Scientist: The target is the phosphohistidine phosphatase SixA from Methylococcaceae: MAKTLMLLRHGKSDWEVDADDFNRPLKKRGKKAAVRIGQWMRKQKLKPGLIVTSPAVRAQTTAERASEALGFAGAEIIRDQRLYEAELADFKAVLSDCPADIGRILLVGHNPGLETLLHYLVAGIEMPDDGKLLATATLAVLTMPSDWTELNEHCAKLVSITRASSLS

The starting binder is a nanobody, numbered sequentially along its chain: QVQLQESGGGLVQAGGSLRLSCAVSGITISTYHMYWYRQAPGKQRELVAIIRRRGYTFYADSAKGRFTISRDNTKNTVYLQMDNLKPEDTAVYYCNAQSESGRYWGQGTQVTVSS

Structure prediction before any mutation:
């Protein structure tokens, strides 16, 4: 059975708070954007079997707010340090550790790691006119091979890219 | 005010080489991930290469084995060495800088490869 990988870049962070990068929180609108993405995922019947997030505060908060909106409160959200500043090898390792019977996975993380992964997995990704492939609070949905350990170049098909800002 | 200025483009015969430069002012590139994109006439902008702030590189299929991205943080400059150029490499090449705090684009430099 084909699997679904969803990639979510964290919401807009608050640069006016005096915090190091790891602890920088979301802006109010970033939290709202995470909720909108979760609501959209619910409407699209895209409830993941597993959520894995970078433990950075902005990513973790994004995952939590989206999960709540999905009706997934108290759900399996795994914090994985490898998603903080992830390289391709980190993504491969994270997915290889996921249970084989999970059909839909949501990864919540950061650029450039997420954009790099998207370019690796999908042939011919086109840049939007505004130059922001994965803006904050943007969800990419991919159809993947049936085996999470088979993250080969161009192995996926892009189903959709959805920005929270495009949702009402 | 942030500026990214690409240079080094031009006309070159197939099989030839060019070295693009992206001189940056207004930010210190050592804290930024740097990208090269290109856009051929009538096509959408596409990724060519990434160099992360800590040096990890990624290349699109069209660039692998022929192009090399590099950075010189002391000159605040990013480079794209392009070897074995083909007519399909003809495009405007754009430098891009990204961090969590900002995203900036250059105005582009034209590369034309004749057969």

Where does it sit?

Colleague: It covers a basic patch around the target's R9, H10 and R58, the acidic E85–E87 loop, a surface from P112 to Y120, and the loop around M127. None of these binders has been made or assayed, so structures and outcomes alike are computed. Each mutant is compared with the template, the best design so far.

Scientist: Take F58S with E100I. The binder's F58, in CDR2, rests on the target's L88, T116, H119 and Y120. Its E100, in CDR3, forms salt bridges with R9 and R58 and hydrogen bonds with H10 and W15.

Colleague: The pair is predicted to be very harmful, leaving no reliable pose. Serine probably cannot cover the ring's patch, and isoleucine cannot pair with arginines. Either loss could be responsible.

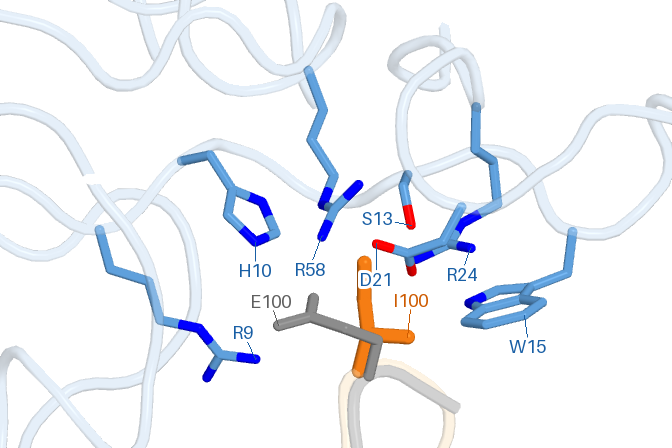
E100I laid onto the template's pose near R9, H10 and R58, with the old side chain gray, the new one orange and target residues blue. Each close-up shows one of several predicted models, with close polar atoms joined by dashes; the discussion ignores those that don't recur across predictions.

Scientist: What about Y35N, R52L and R54G? Y35, in CDR1, grazes the target's P112 and E115. In CDR2, R52 hydrogen-bonds to the backbone of E85 and A86 and touches P112, while R54 pairs with E85.

Colleague: These are predicted to be strongly harmful, with no dependable placement. Removing both positive charges beside an acidic loop may explain it, though Y35N could contribute.

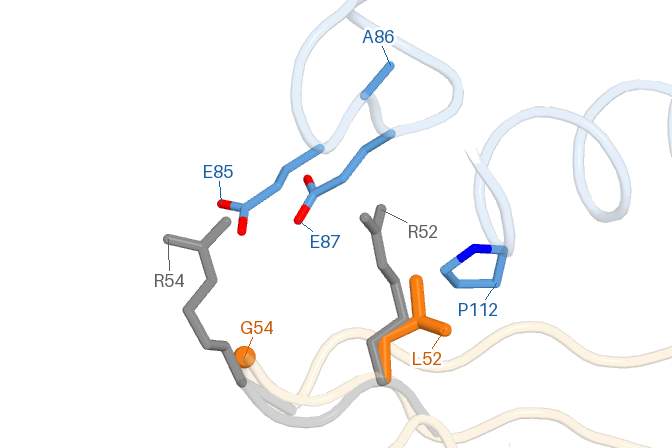
R52L and R54G laid onto the template's pose beside E85, A86 and E87.

Scientist: And Y35A, Y56M and E100T? Y35 makes that light contact, Y56 in CDR2 lies against the target's E87, and E100 meets the arginines.

Colleague: The combination is predicted to be very harmful, and its position is uncertain. Threonine is short and uncharged, so the lost salt bridges are a plausible cause, but two aromatic rings disappear as well.

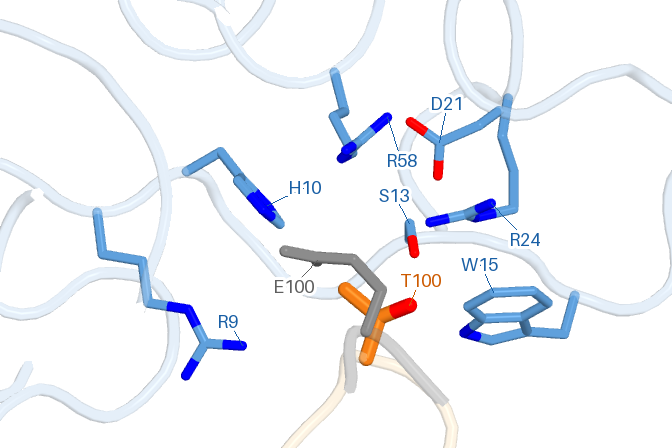
E100T laid onto the template's pose near R9, H10, W15 and R58.

Scientist: Suppose E100D alone shortens the acid that reaches R9, R58 and H10.

Colleague: That is predicted to be harmless, with no real gain. Aspartate keeps those bonds, though it loses the backbone hydrogen bond with W15 and sits near the target's like-charged D21. Charge seems to matter more than length. The template stays.

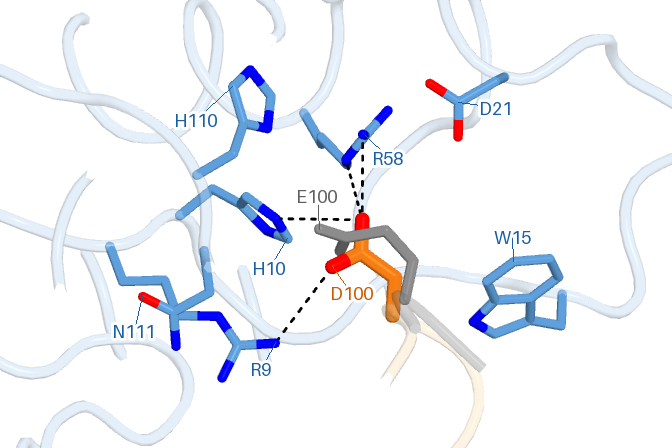
E100D among R9, H10, W15, D21 and R58.

Scientist: How do R52L and R54Y fare, replacing the arginines that hold the target's E85 and A86?

Colleague: They are predicted to be severely harmful, and no convincing pose emerges. Y35 is intact here, so changing the two arginines is enough. Neutral side chains presumably complement the acidic loop poorly.

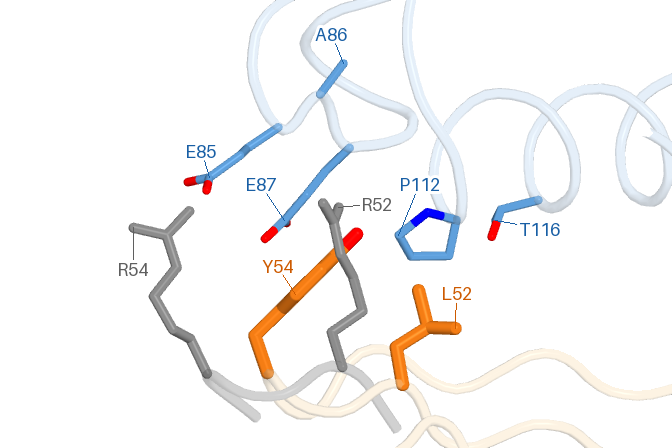
R52L and R54Y near E85, A86, E87 and P112.

Scientist: What if E100F puts a ring where the acid meets R9, R58 and H10?

Colleague: On its own it is predicted to be very harmful, again without a trustworthy pose. Set beside the tolerated aspartate, this suggests that the pocket needs a compact negative group, as might suit an enzyme that handles phosphate.

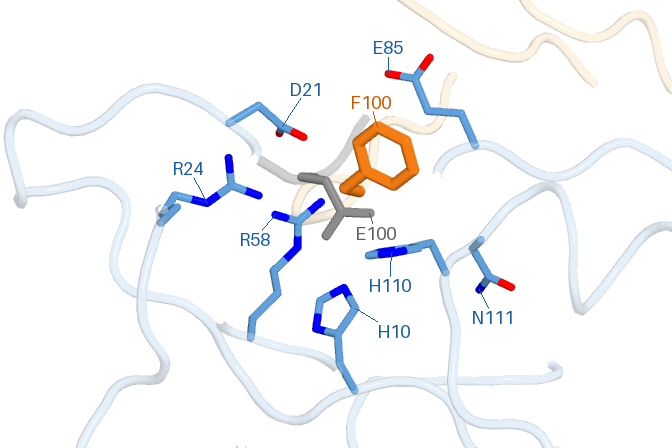
E100F near H10, R24, R58 and H110.

Scientist: Consider R52K with R103M. R52 binds the backbone of E85 and A86. R103, in CDR3, bonds to the target's G131 backbone and touches K132, close to the like-charged R9.

Colleague: Together they are predicted to be harmless, but no better, so neither is kept. Lysine retains the A86 bond and pairs with E87, while methionine lies against G131 and K132. At 103, relief from repulsion may offset the lost hydrogen bond.

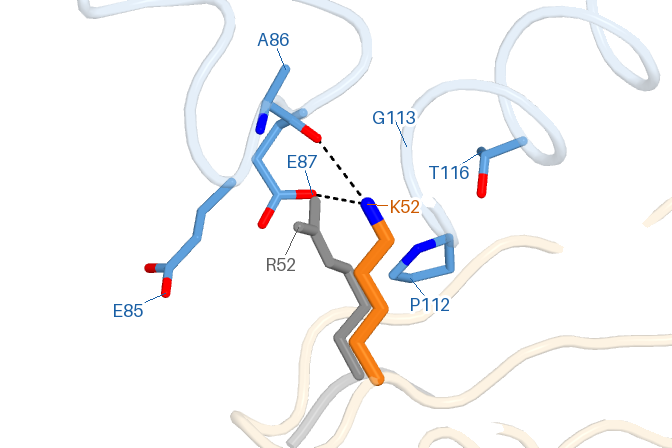
R52K beside E85, A86, E87 and P112.

Scientist: The binder's Q98, in CDR3, only brushes the target's E115. What does Q98L do?

Colleague: It is predicted to be very helpful and becomes the template. Leucine nestles against N111, P112 and E115, probably burying surface that the polar glutamine leaves unused. In the framework, Y37 gains a hydrogen bond to H119, and R45 one to the D129 backbone. R52 lets go of E85, A86 and P112, so those contacts appear dispensable.

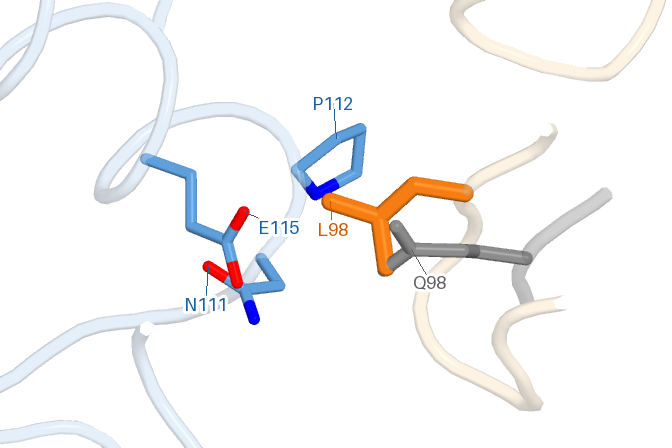
Q98L against N111, P112 and E115.

Scientist: How about H33Y, where the CDR1 histidine leans on the target's P112?

Colleague: It is predicted to be harmless, leaving things about level. Tyrosine adds contact with T116 and a hydrogen bond to E87, and the binder's R53 pairs with E87, but E100 loses a backbone bond to R9. These shifts may cancel, and H33 stays.

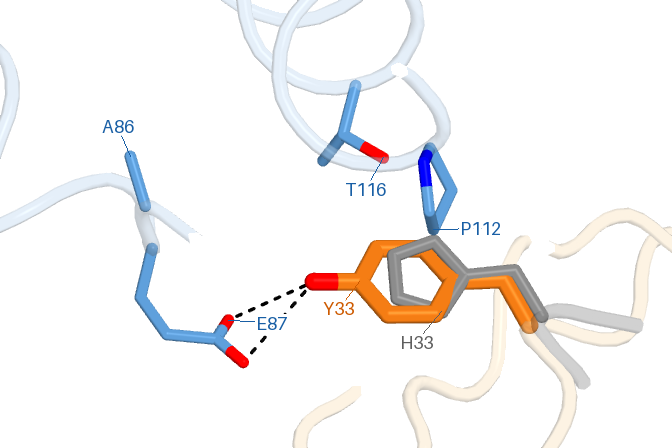
H33Y near E87, P112 and T116.

Scientist: Take E100D with S101D. E100 now engages R9, R58, H10 and the N111 backbone, and its neighbour S101 touches the target's W15.

Colleague: This mutant is predicted to be strongly harmful. D100 pairs with R9, R24 and R58, and D101 with K12, yet D100 lacks the H10 and N111 bonds and lies near D21. Y37 also loses H119. The adjacent acids may draw the loop out of place in this template, despite the added salt bridges.

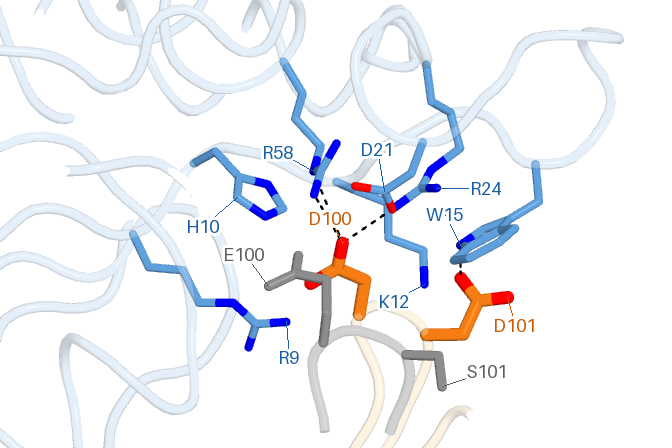
E100D and S101D near R9, K12, W15, R24 and R58.

Scientist: And H33Y, R52T and S101D? H33 touches P112, R52 now pairs with E87 and contacts T116, and S101 touches W15.

Colleague: The trio is predicted to be very helpful, and all three enter the template. Y33 covers P112 and T116, D101 stays against W15, and T52 makes no lasting contact. Y35 gains a hydrogen bond to T116, I50 settles against it, and R54 leans on E87, though F58 leaves H119 and E153. A smaller residue at 52 may let its neighbours close in, but no single mutation can be credited.

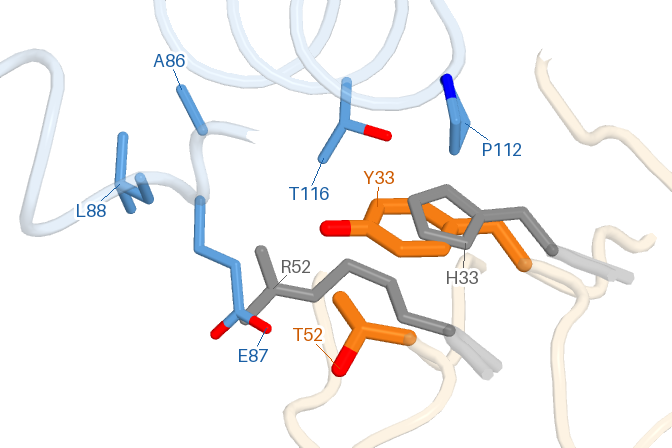
H33Y and R52T near E87, P112 and T116.

Scientist: What of E100D with R103N? Here E100 binds R9, H10 and the N111 backbone, while R103 pairs with E115 and bonds to the G131 backbone.

Colleague: They are predicted to be helpful, and both are carried forward. D100 forms salt bridges with R9 and R58 and hydrogen bonds with H10, H110 and the N111 backbone. N103 keeps G131 but gives up E115. The shorter acid seems to seat better in this setting, although the mutations' shares cannot be separated. Evidently aspartates at 100 and 101 can coexist.

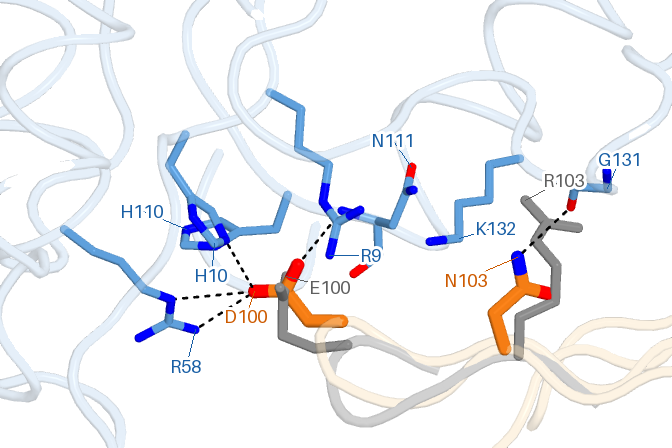
E100D and R103N with R9, H10, R58, H110, N111 and G131.

Scientist: Consider Y33F, Y35K and I50T. Y33 covers P112 and T116, Y35 hydrogen-bonds to T116, and I50, in CDR2, contacts T116 and H119.

Colleague: That set is predicted to be harmful and is dropped. F33 keeps its packing and K35 still bonds to T116, but T50 hardly reaches the target. Y37 loses packing on H119, and L98 on N111. Thinner coverage of the helix probably outweighs new bonds from T52 and R53 to E87.

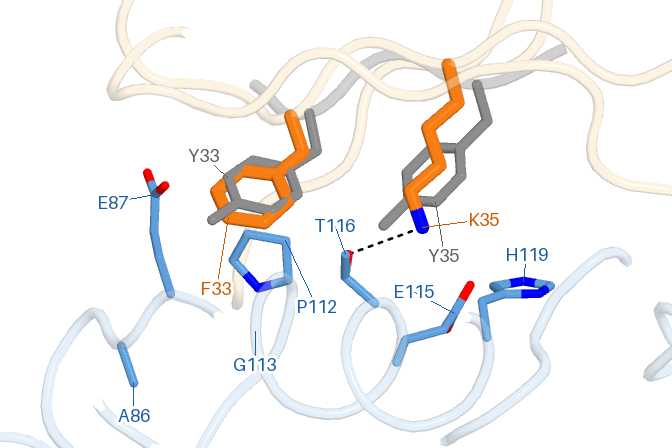
Y33F and Y35K near E87, P112, T116 and H119.

Scientist: What about I50T with N103F? I50 sits on T116 and H119, and N103 bonds to the G131 backbone.

Colleague: The effect is predicted to be very harmful. T50 has no stable contact, and F103 rests on K132 without the G131 bond. Both mutants containing T50 fall behind, hinting that isoleucine's nonpolar bulk matters, but neither isolates it.

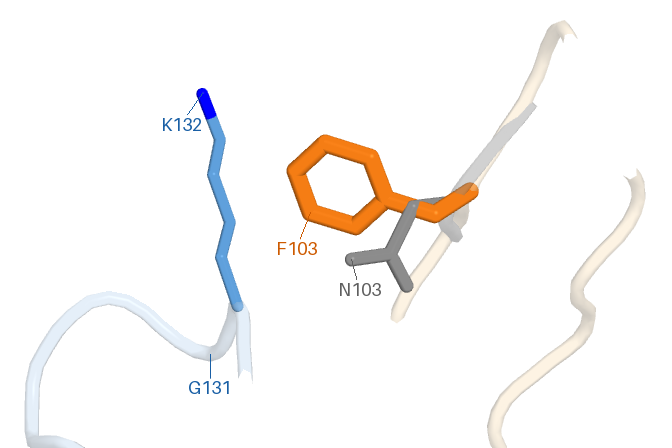
N103F beside G131 and K132.

Scientist: The binder's Y59, in CDR2, skims the target's E153 and H154. What happens with Y59F?

Colleague: Losing the hydroxyl is predicted to be harmless and is not adopted. Phenylalanine still grazes E153, so this peripheral position probably contributes little.

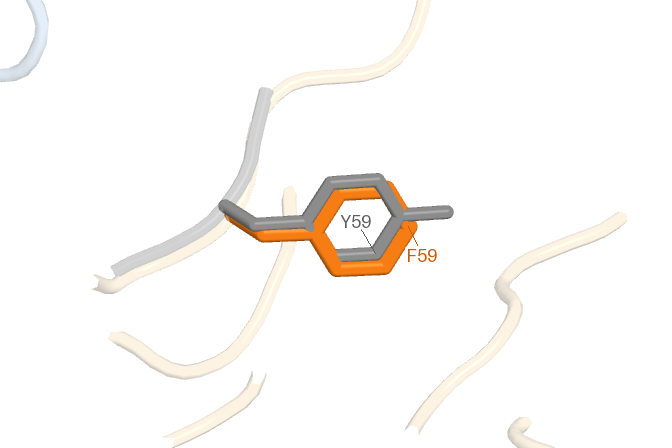
Y59F, with no target residue close enough to be drawn.

Scientist: And Y33A with D101E? Y33 lies on P112 and T116, and D101 on W15.

Colleague: Overall they are predicted to be harmless, without improving the template. A33 touches only P112, while the longer E101 reaches salt bridges with R24 and R58. Added charge pairing may balance the lost packing.

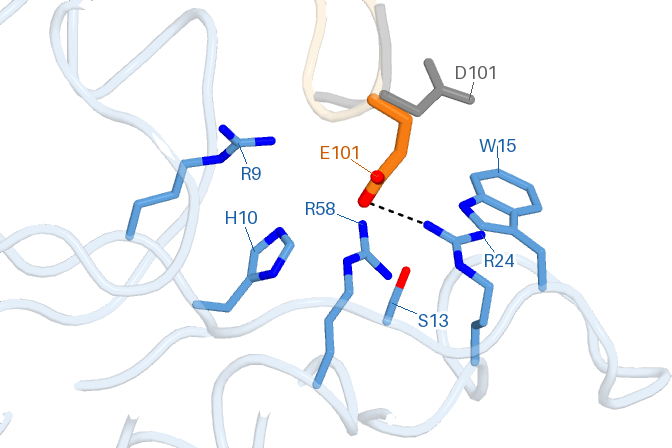
D101E near W15, R24 and R58.

Scientist: Which design comes out best?

Colleague: The one carrying H33Y, R52T, Q98L, E100D, S101D and R103N, predicted to be far better than the start, with a confidently modelled interface: QVQLQESGGGLVQAGGSLRLSCAVSGITISTYYMYWYRQAPGKQRELVAIITRRGYTFYADSAKGRFTISRDNTKNTVYLQMDNLKPEDTAVYYCNALSDDGNYWGQGTQVTVSS

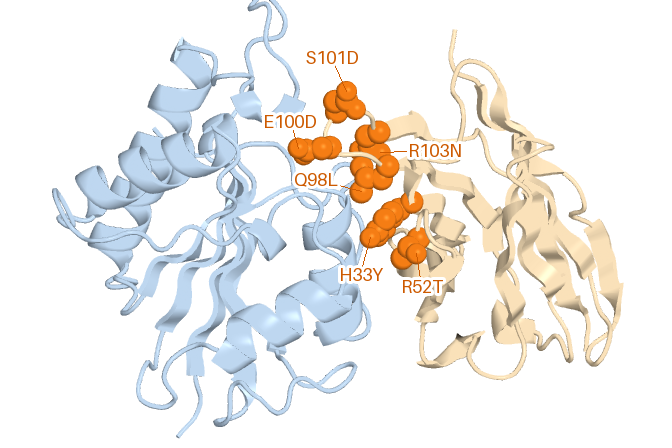
The final complex, with the target pale blue, the binder pale orange and the side chains that differ from the start as orange spheres.

Scientist: So what does this target want from a binder?

Colleague: The predictions favor an acid at binder position 100, facing the target's R9, H10 and R58, and leucine at 98 against N111, P112 and E115. They favor covering the T116–Y120 stretch with aromatic or nonpolar side chains, as Y35, Y37, I50 and F58 do, while the framework's R45 holds the backbone around M127. The best design also keeps R54 beside E87 and a hydrogen bond from 103 to G131. Positions 33, 59 and 101 look more forgiving, and 52 can be small in the right company.

They argue against a neutral residue at 100, against removing both positive charges at 52 and 54, and, less certainly, against shrinking I50. Extra salt bridges may not pay when existing packing and hydrogen bonds are lost.